Q: The target is large ribosomal subunit protein mL53 from Clupeocephala.

Target sequence: MAASRGAVVLKTVKKIIVQFCPFESNVRSTREFLIVVGSEKARATNMNCEVITEVKHDRSEPTIDITFLDGERLLMKGSKLTTQELLSALQTRCSAKDPQAKAGDKK

Starting minibinder: SYEEEEIAKIKELIQEYKKFLSDYEKRGISEEKRKTYEIAKRFVNFLEYEVENDLASLFLMKIYVKHIEKLLKKLQ

Co-folded model of the target and the binder:
Amino acid sequence: MAASRGAVVLKTVKKIIVQFCPFESNVRSTREFLIVVGSEKARATNMNCEVITEVKHDRSEPTIDITFLDGERLLMKGSKLTTQELLSALQTRCSAKDPQAKAGDKK
Amino acid sequence: SYEEEEIAKIKELIQEYKKFLSDYEKRGISEEKRKTYEIAKRFVNFLEYEVENDLASLFLMKIYVKHIEKLLKKLQ
Repeated sequence: MAASRGAVVLKTVKKIIVQFCPFESNVRSTREFLIVVGSEKARATNMNCEVITEVKHDRSEPTIDITFLDGERLLMKGSKLTTQELLSALQTRCSAKDPQAKAGDKK
Repeated sequence: SYEEEEIAKIKELIQEYKKFLSDYEKRGISEEKRKTYEIAKRFVNFLEYEVENDLASLFLMKIYVKHIEKLLKKLQ
């Protein structure tokens, strides 16, 4: 667990938009996801990746909208997914888009 | 420590926000501004609760502070 804390790599990600209603009880995994991808360690892997937070008050479900450098979009509804599931979905796509990550190159 | 200093600053900001909103209410809340005022007041109380109960990281606290300040600017 400790070794994976800063393991999120955003190299292939263009933008992450996190929307949530802080007053609602269904936002824990979305808040935790935001903390991970907004951390200094994650941002250092790609200083050009925008992490945008939209705080809302309309009781809408939390969403995480990811745009990758290749133009693919990933939309996750955070109310039904754990933090681990959210992070795994991001990491799986990042690995698939960066074949040099398999060779140990961090481009 | 840096984190303790930043949290202390946020606690001071919360008290400033409460005073601003109390003074604003005493002057009378126009119908145009009532929705924004109520959301701002609720959010300041929410942030205070989160800080007092150690429910938000410093990162989230700063996001919430930025949002509260945006709401308060709309009242001005």

A: All structures and binding effects discussed here are computed predictions, not measurements.

Q: Does Phe59→Tyr/Leu60→Glu in the binder favour binding or disfavour it?

A: It favours predicted binding, and this variant becomes the parent. Both positions lie in helix 3. Tyr59 rests against target Leu34 and Gly38, as phenylalanine does. Glu60 keeps leucine's contact with target Ile35 and turns simple packing against target Arg31 into a salt bridge, a plausible source of the gain. That arginine also trades a hydrogen bond with the binder's Leu55 backbone for one with its Tyr64.

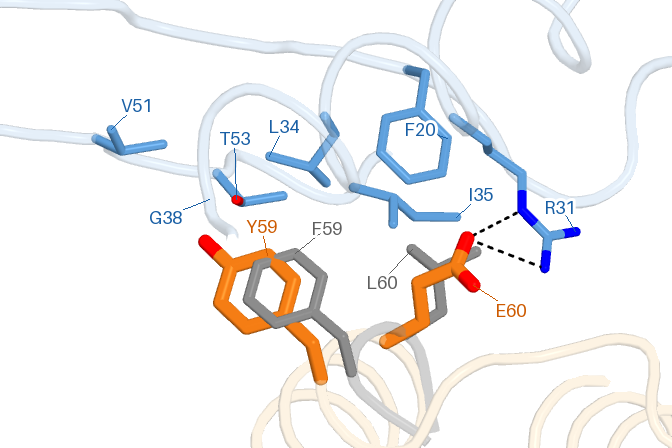
Phe59→Tyr/Leu60→Glu, with old side chains gray and new ones orange, beside target Arg31, Leu34, Ile35 and Gly38 in blue. Only one of the repeated predictions is pictured each time, with dashes for its possible hydrogen bonds; the text counts only contacts that most of the models share.

Q: Does Ile39→His/Glu60→Phe improve binding to the target?

A: No, predicted binding is far worse. In the parent, Ile39 of helix 2 touches target His57, and Glu60 pairs with target Arg31. The variant cannot be placed reliably, so its contacts are unknown, but phenylalanine cannot supply that salt bridge.

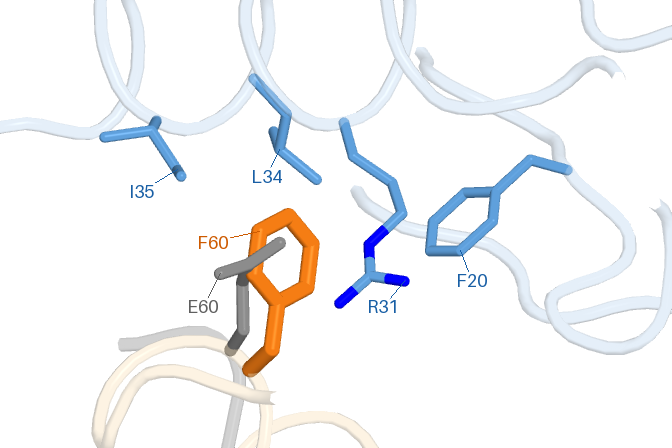
Glu60→Phe near target Phe20, Arg31, Leu34 and Ile35.

Q: Would Phe43→Leu/Tyr64→Leu likely compromise the binder's hold on the target?

A: Unlikely; the hold is predicted to tighten, making this the new parent. In helix 2, Phe43 meets target Pro22, Phe23 and Val55, whereas Leu43 reaches only Phe23. In helix 3, Leu64 gives up tyrosine's packing against target Phe20 and Pro22 and its hydrogen bond to target Arg31. These losses do not explain the improvement.

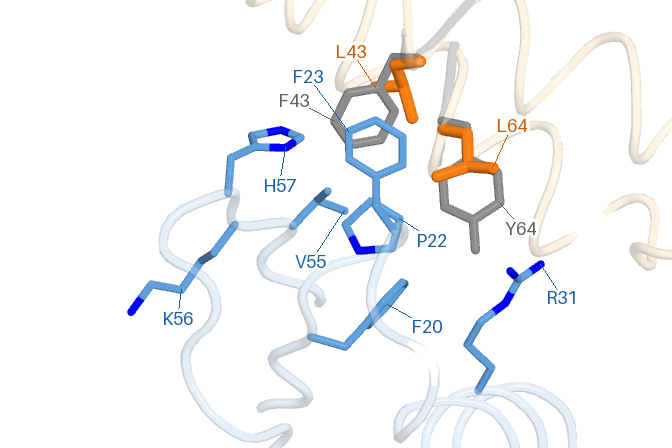
Phe43→Leu/Tyr64→Leu with target Phe20, Pro22, Phe23, Arg31 and Val55.

Q: True or false: Arg42→Leu/Phe46→Asp makes this a weaker binder.

A: True, it is predicted to be far weaker, with no dependable binding position. On the parent's helix 2, Arg42 lies against target Phe23, and Phe46 covers target Pro22 and Phe23. Burying a charged aspartate on that nonpolar loop patch is probably costly.

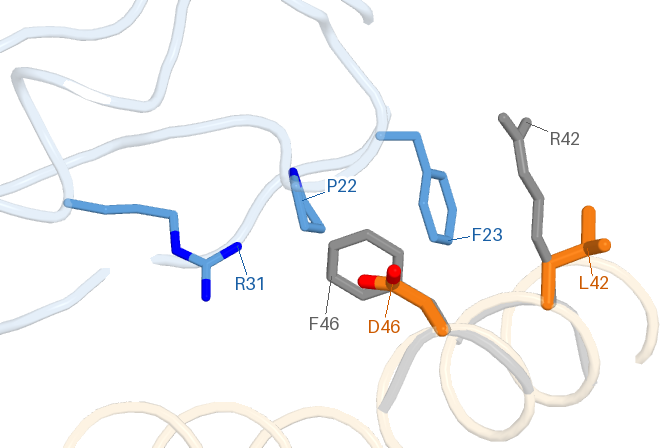
Arg42→Leu/Phe46→Asp overlaid on the parent's pose, near target Pro22, Phe23 and Arg31.

Q: Is Phe46→Ile/Tyr59→Val favourable or unfavourable for binding?

A: Strongly unfavourable, by prediction. Ile46 retains target Phe23 but loses Pro22, and Val59 lets go of target Leu34 and Gly38. The binder's Ser57 and Glu60 gain packing against target Ile35 and Arg31 respectively, apparently too little to offset replacing two rings with shorter, branched side chains.

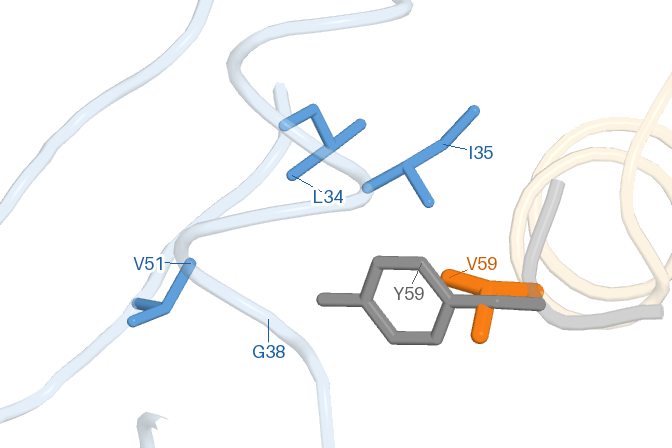
Tyr59→Val beside target Leu34, Ile35 and Gly38.

Q: Does Ser22→Glu/Leu43→Phe/Ala56→Ser/His67→Asp give better binding?

A: No, computed binding is much worse. Binder position 22 in helix 1 makes no lasting contact either way, and loop position 56 still only grazes target Arg31. Phe43 extends from target Phe23 to Pro22, Val55 and His57, while the binder's Leu64 and Leu71 pick up target Pro22 and His57 respectively. In helix 3, Asp67 keeps histidine's packing against target Val55 and His57 and its hydrogen bond to the latter. The contacts leave the drop unexplained, though partly burying aspartate's charge might contribute.

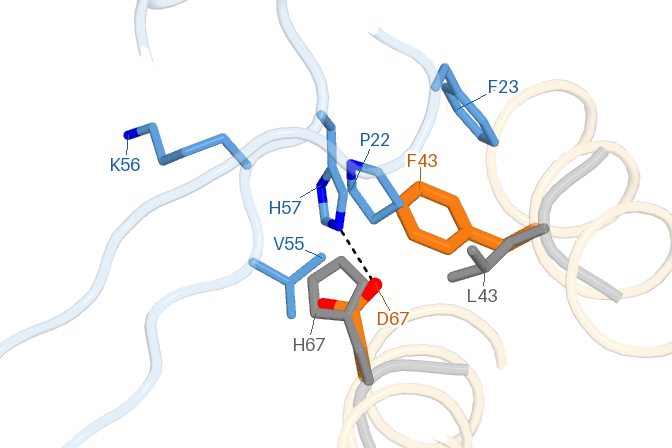
Leu43→Phe/His67→Asp with target Pro22, Phe23, Val55 and His57.

Q: Would Ile39→Tyr/Phe46→Leu/His67→Phe/Leu71→Lys loosen the binder's hold?

A: Yes, the modelled hold weakens sharply, and no trustworthy arrangement emerges. The parent's Ile39 and His67 contact target His57, which Leu71 of helix 3 just brushes. Crowding there, losing His67's hydrogen bond, or taking Phe46's ring off target Pro22 and Phe23 could each matter.

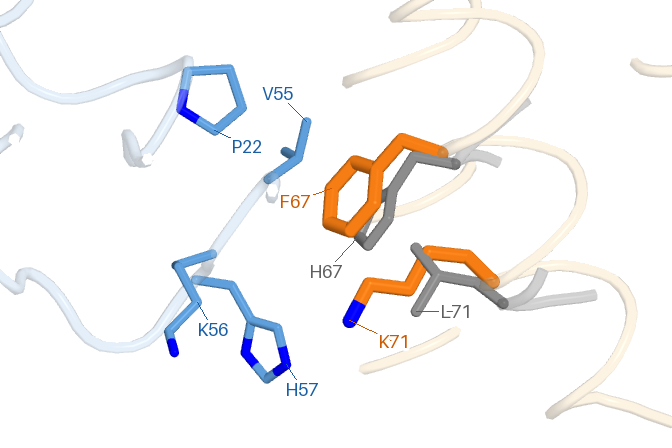
His67→Phe/Leu71→Lys near target Val55, Lys56 and His57.

Q: True or false: Leu43→Met/Glu50→Asp weakens binding.

A: True, and the predicted loss is large. Met43 adds target Pro22 and His57 to leucine's contact with Phe23, and Asp50 in helix 2 preserves glutamate's salt bridge to target Arg31. No lost contact accounts for this; perhaps the shorter aspartate pairs under strain, or the flexible methionine is costly to fix in place.

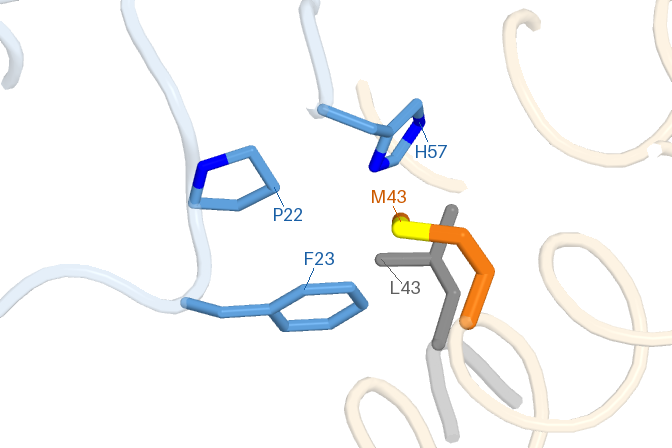
Leu43→Met beside target Pro22, Phe23 and His57.

Q: Does Arg42→Tyr/Phe46→Val/Tyr59→Asn/His67→Ile help binding or hinder it?

A: It greatly hinders predicted binding and leaves the binder's placement uncertain. The original residues cover three parts of the target: Pro22 and Phe23, Leu34 and Gly38, and Val55 and His57. With all three disturbed in one step, no single mutation can be blamed.

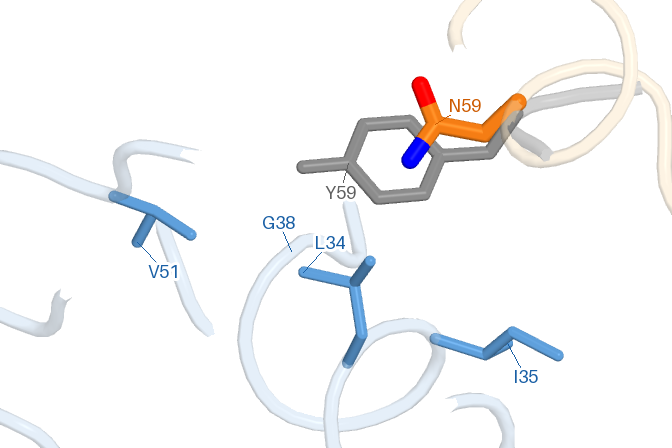
Tyr59→Asn superimposed on the parent's pose, with target Leu34, Ile35 and Gly38.

Q: Does binding improve with Ile39→Trp/Arg42→Lys?

A: No, it is expected to be far worse. Trp39 keeps isoleucine's contact with target His57 and adds Phe23, which Lys42 touches as arginine does. The binder's His67 even gains a hydrogen bond to the backbone of target Val55. These contacts offer no explanation, a reminder that touching more need not mean fitting better.

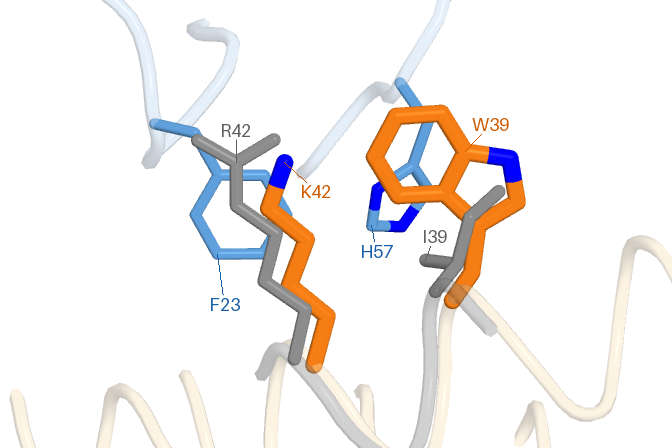
Ile39→Trp/Arg42→Lys next to target Phe23 and His57.

Q: Is Ile39→Leu/Ser57→Phe/Tyr59→Ile/His67→Met likely to compromise the hold?

A: Yes, severely in the prediction, which settles on no clear complex. The parent's Ser57, in a loop, only skims target Ile35, and phenylalanine may be too bulky there. The step also reshapes Ile39 beside target His57, removes His67's hydrogen-bonding ring, and takes Tyr59's ring away from target Leu34 and Gly38.

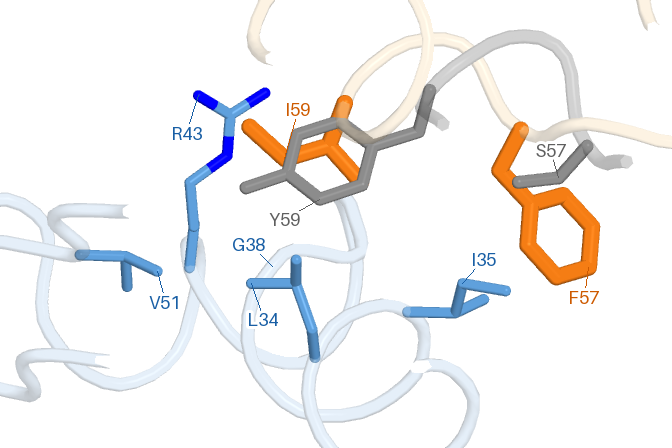
Ser57→Phe/Tyr59→Ile with target Leu34, Ile35, Gly38 and Arg43.

Q: True or false: Ile39→Gln/Arg42→Leu yields a weaker binder.

A: True, a far weaker one as modelled, with no reliable docking to inspect. Glutamine puts a polar group where Ile39 meets target His57, and leucine may be a poor substitute for arginine's long, flat-tipped side chain against target Phe23.

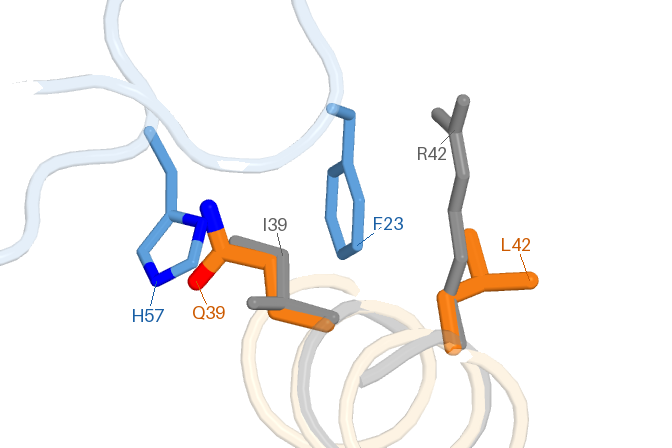
Ile39→Gln/Arg42→Leu laid over the parent's pose, beside target Phe23 and His57.

Q: Does Arg42→Leu/Phe46→Met/Leu55→Glu/His67→Val work for binding or against it?

A: Heavily against it, according to the prediction, and the new contacts cannot be established. The parent's loop residue Leu55 has only glancing contact with target Arg28 and Arg31. Any attraction glutamate offers there seems insufficient when Arg42 and Phe46 are replaced at target Phe23, and Val67 cannot reproduce histidine's hydrogen bond to target His57.

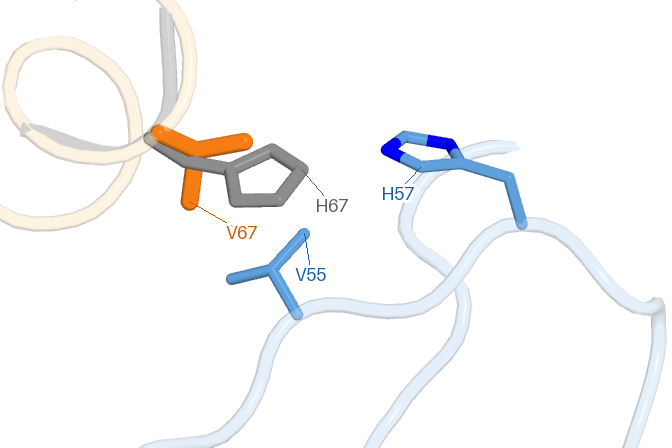
His67→Val placed on the parent's pose, near target Val55 and His57.

Q: Does Leu55→Lys/Glu60→Val strengthen binding?

A: No, predicted binding falls steeply. In this parent, Glu60 forms salt bridges with target Arg28 and Arg31; Val60 loses them and keeps only the packing against target Ile35. Lys55, like leucine, hardly reaches target Arg31. Removing a negative charge and adding a positive one probably suits this basic patch poorly.

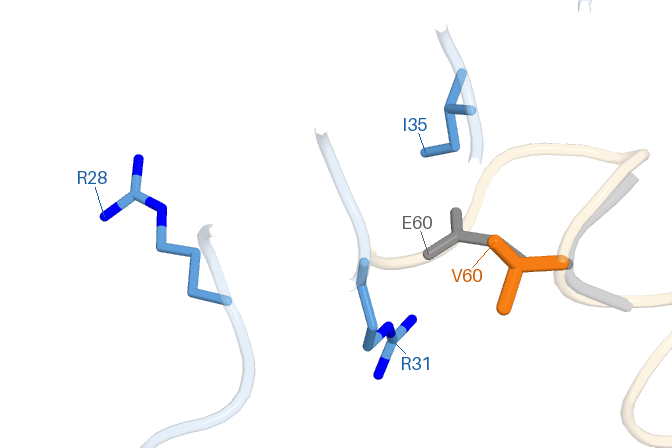
Glu60→Val with target Arg28, Arg31 and Ile35.

Q: Would Glu50→Gln/Tyr59→Val put the binder's grip at risk?

A: Yes, the computed grip is far weaker, and the bound arrangement is unresolved. Glutamine is about glutamate's size but lacks the charge for a salt bridge with target Arg31. Valine probably also falls short of tyrosine's reach to target Leu34 and Gly38.

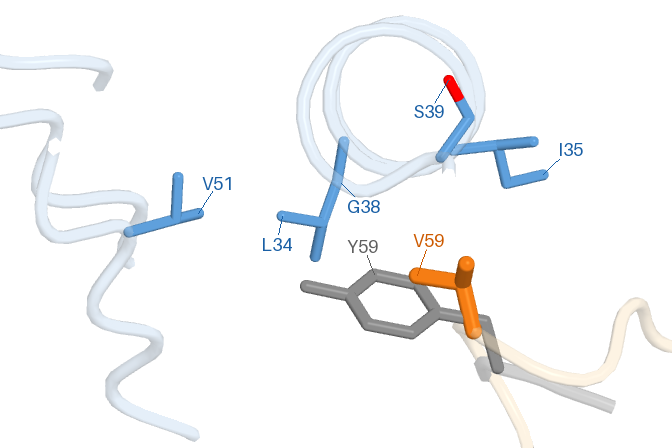
Tyr59→Val near target Leu34, Ile35, Gly38 and Ser39.

Q: Does Phe46→Tyr/Glu60→Trp favour or disfavour binding?

A: It strongly disfavours modelled binding. Tyr46 keeps target Phe23, loses Pro22 and hydrogen-bonds to target Arg31, as the binder's Leu55 backbone now does too. Trp60 lies against target Phe20 and Arg31, giving up glutamate's salt bridges and its contact with target Ile35. The new interactions seem a poor exchange for the old.

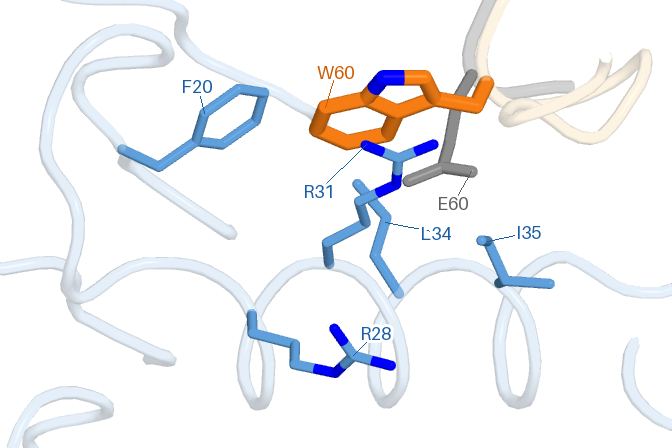
Glu60→Trp among target Phe20, Arg28, Arg31 and Ile35.

Q: Does Glu5→Val/Ile29→Val/Leu43→Phe/Tyr49→Asn improve binding to the target?

A: Yes, predicted binding improves, and all four mutations are kept. Binder positions 5 in helix 1, 29 in a loop and 49 in helix 2 make no persistent target contact before or after. Phe43 spans target Pro22, Phe23, Val55 and His57, where leucine meets only Phe23. The binder's Glu60 gains packing against target Arg31, while its His67 loses both packing and hydrogen bonding with target His57. The broader ring plausibly helps, but its effect is not isolated, and the same mutation appears in the much poorer variant containing His67→Asp.

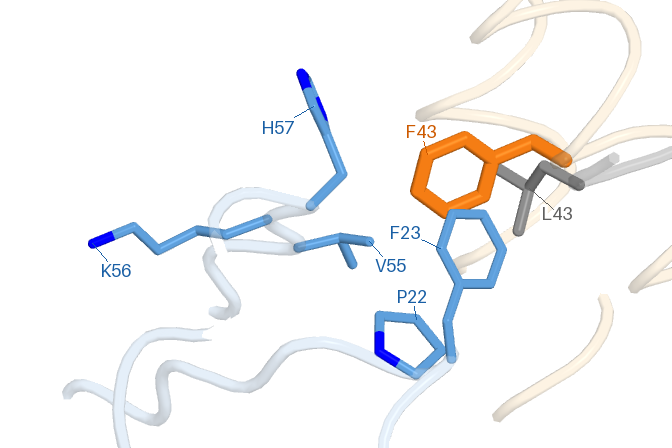
Leu43→Phe beside target Pro22, Phe23, Val55 and His57.

Q: Which design ranks best overall?

A: The one from that last step, which is predicted to bind far better than the start and has a confidently modelled interface. It carries Glu5→Val/Ile29→Val/Tyr49→Asn/Phe59→Tyr/Leu60→Glu/Tyr64→Leu, with position 43 back at its starting phenylalanine.

Final sequence: SYEEVEIAKIKELIQEYKKFLSDYEKRGVSEEKRKTYEIAKRFVNFLENEVENDLASLYEMKILVKHIEKLLKKLQ

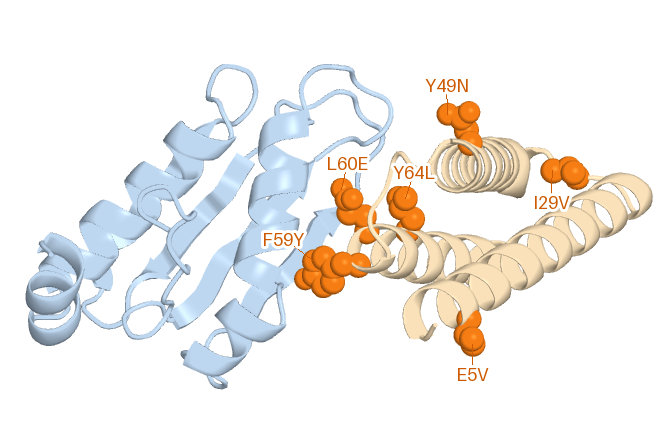
The whole final complex, with the target pale blue, the binder pale orange and side chains that differ from the start as orange spheres.

Q: What does this target want from a binder?

A: The predictions favour aromatic packing alongside well-placed negative charge. On the binder's helix 2, Phe43 and Phe46 cover target Pro22 and Phe23, flanked by Ile39 against target His57 and Arg42 against target Phe23. Position 43 can also take leucine, but every variant that changes 39, 42 or 46 fares far worse.

Glutamates at binder positions 50 and 60 pair with target Arg31. On helix 3, a ring at 59 covers target Leu34 and Gly38, the unchanged Ile63 meets target Leu34 and Thr53, and histidine is the preferred residue at 67, beside target Val55. The tyrosine at binder position 64 appears dispensable.

The predictions argue against uncharged replacements for either glutamate, smaller nonaromatic side chains at 46 or 59, and aspartate at 46, 50 or 67. Because every step combines mutations, these preferences are inferred from the pattern across variants.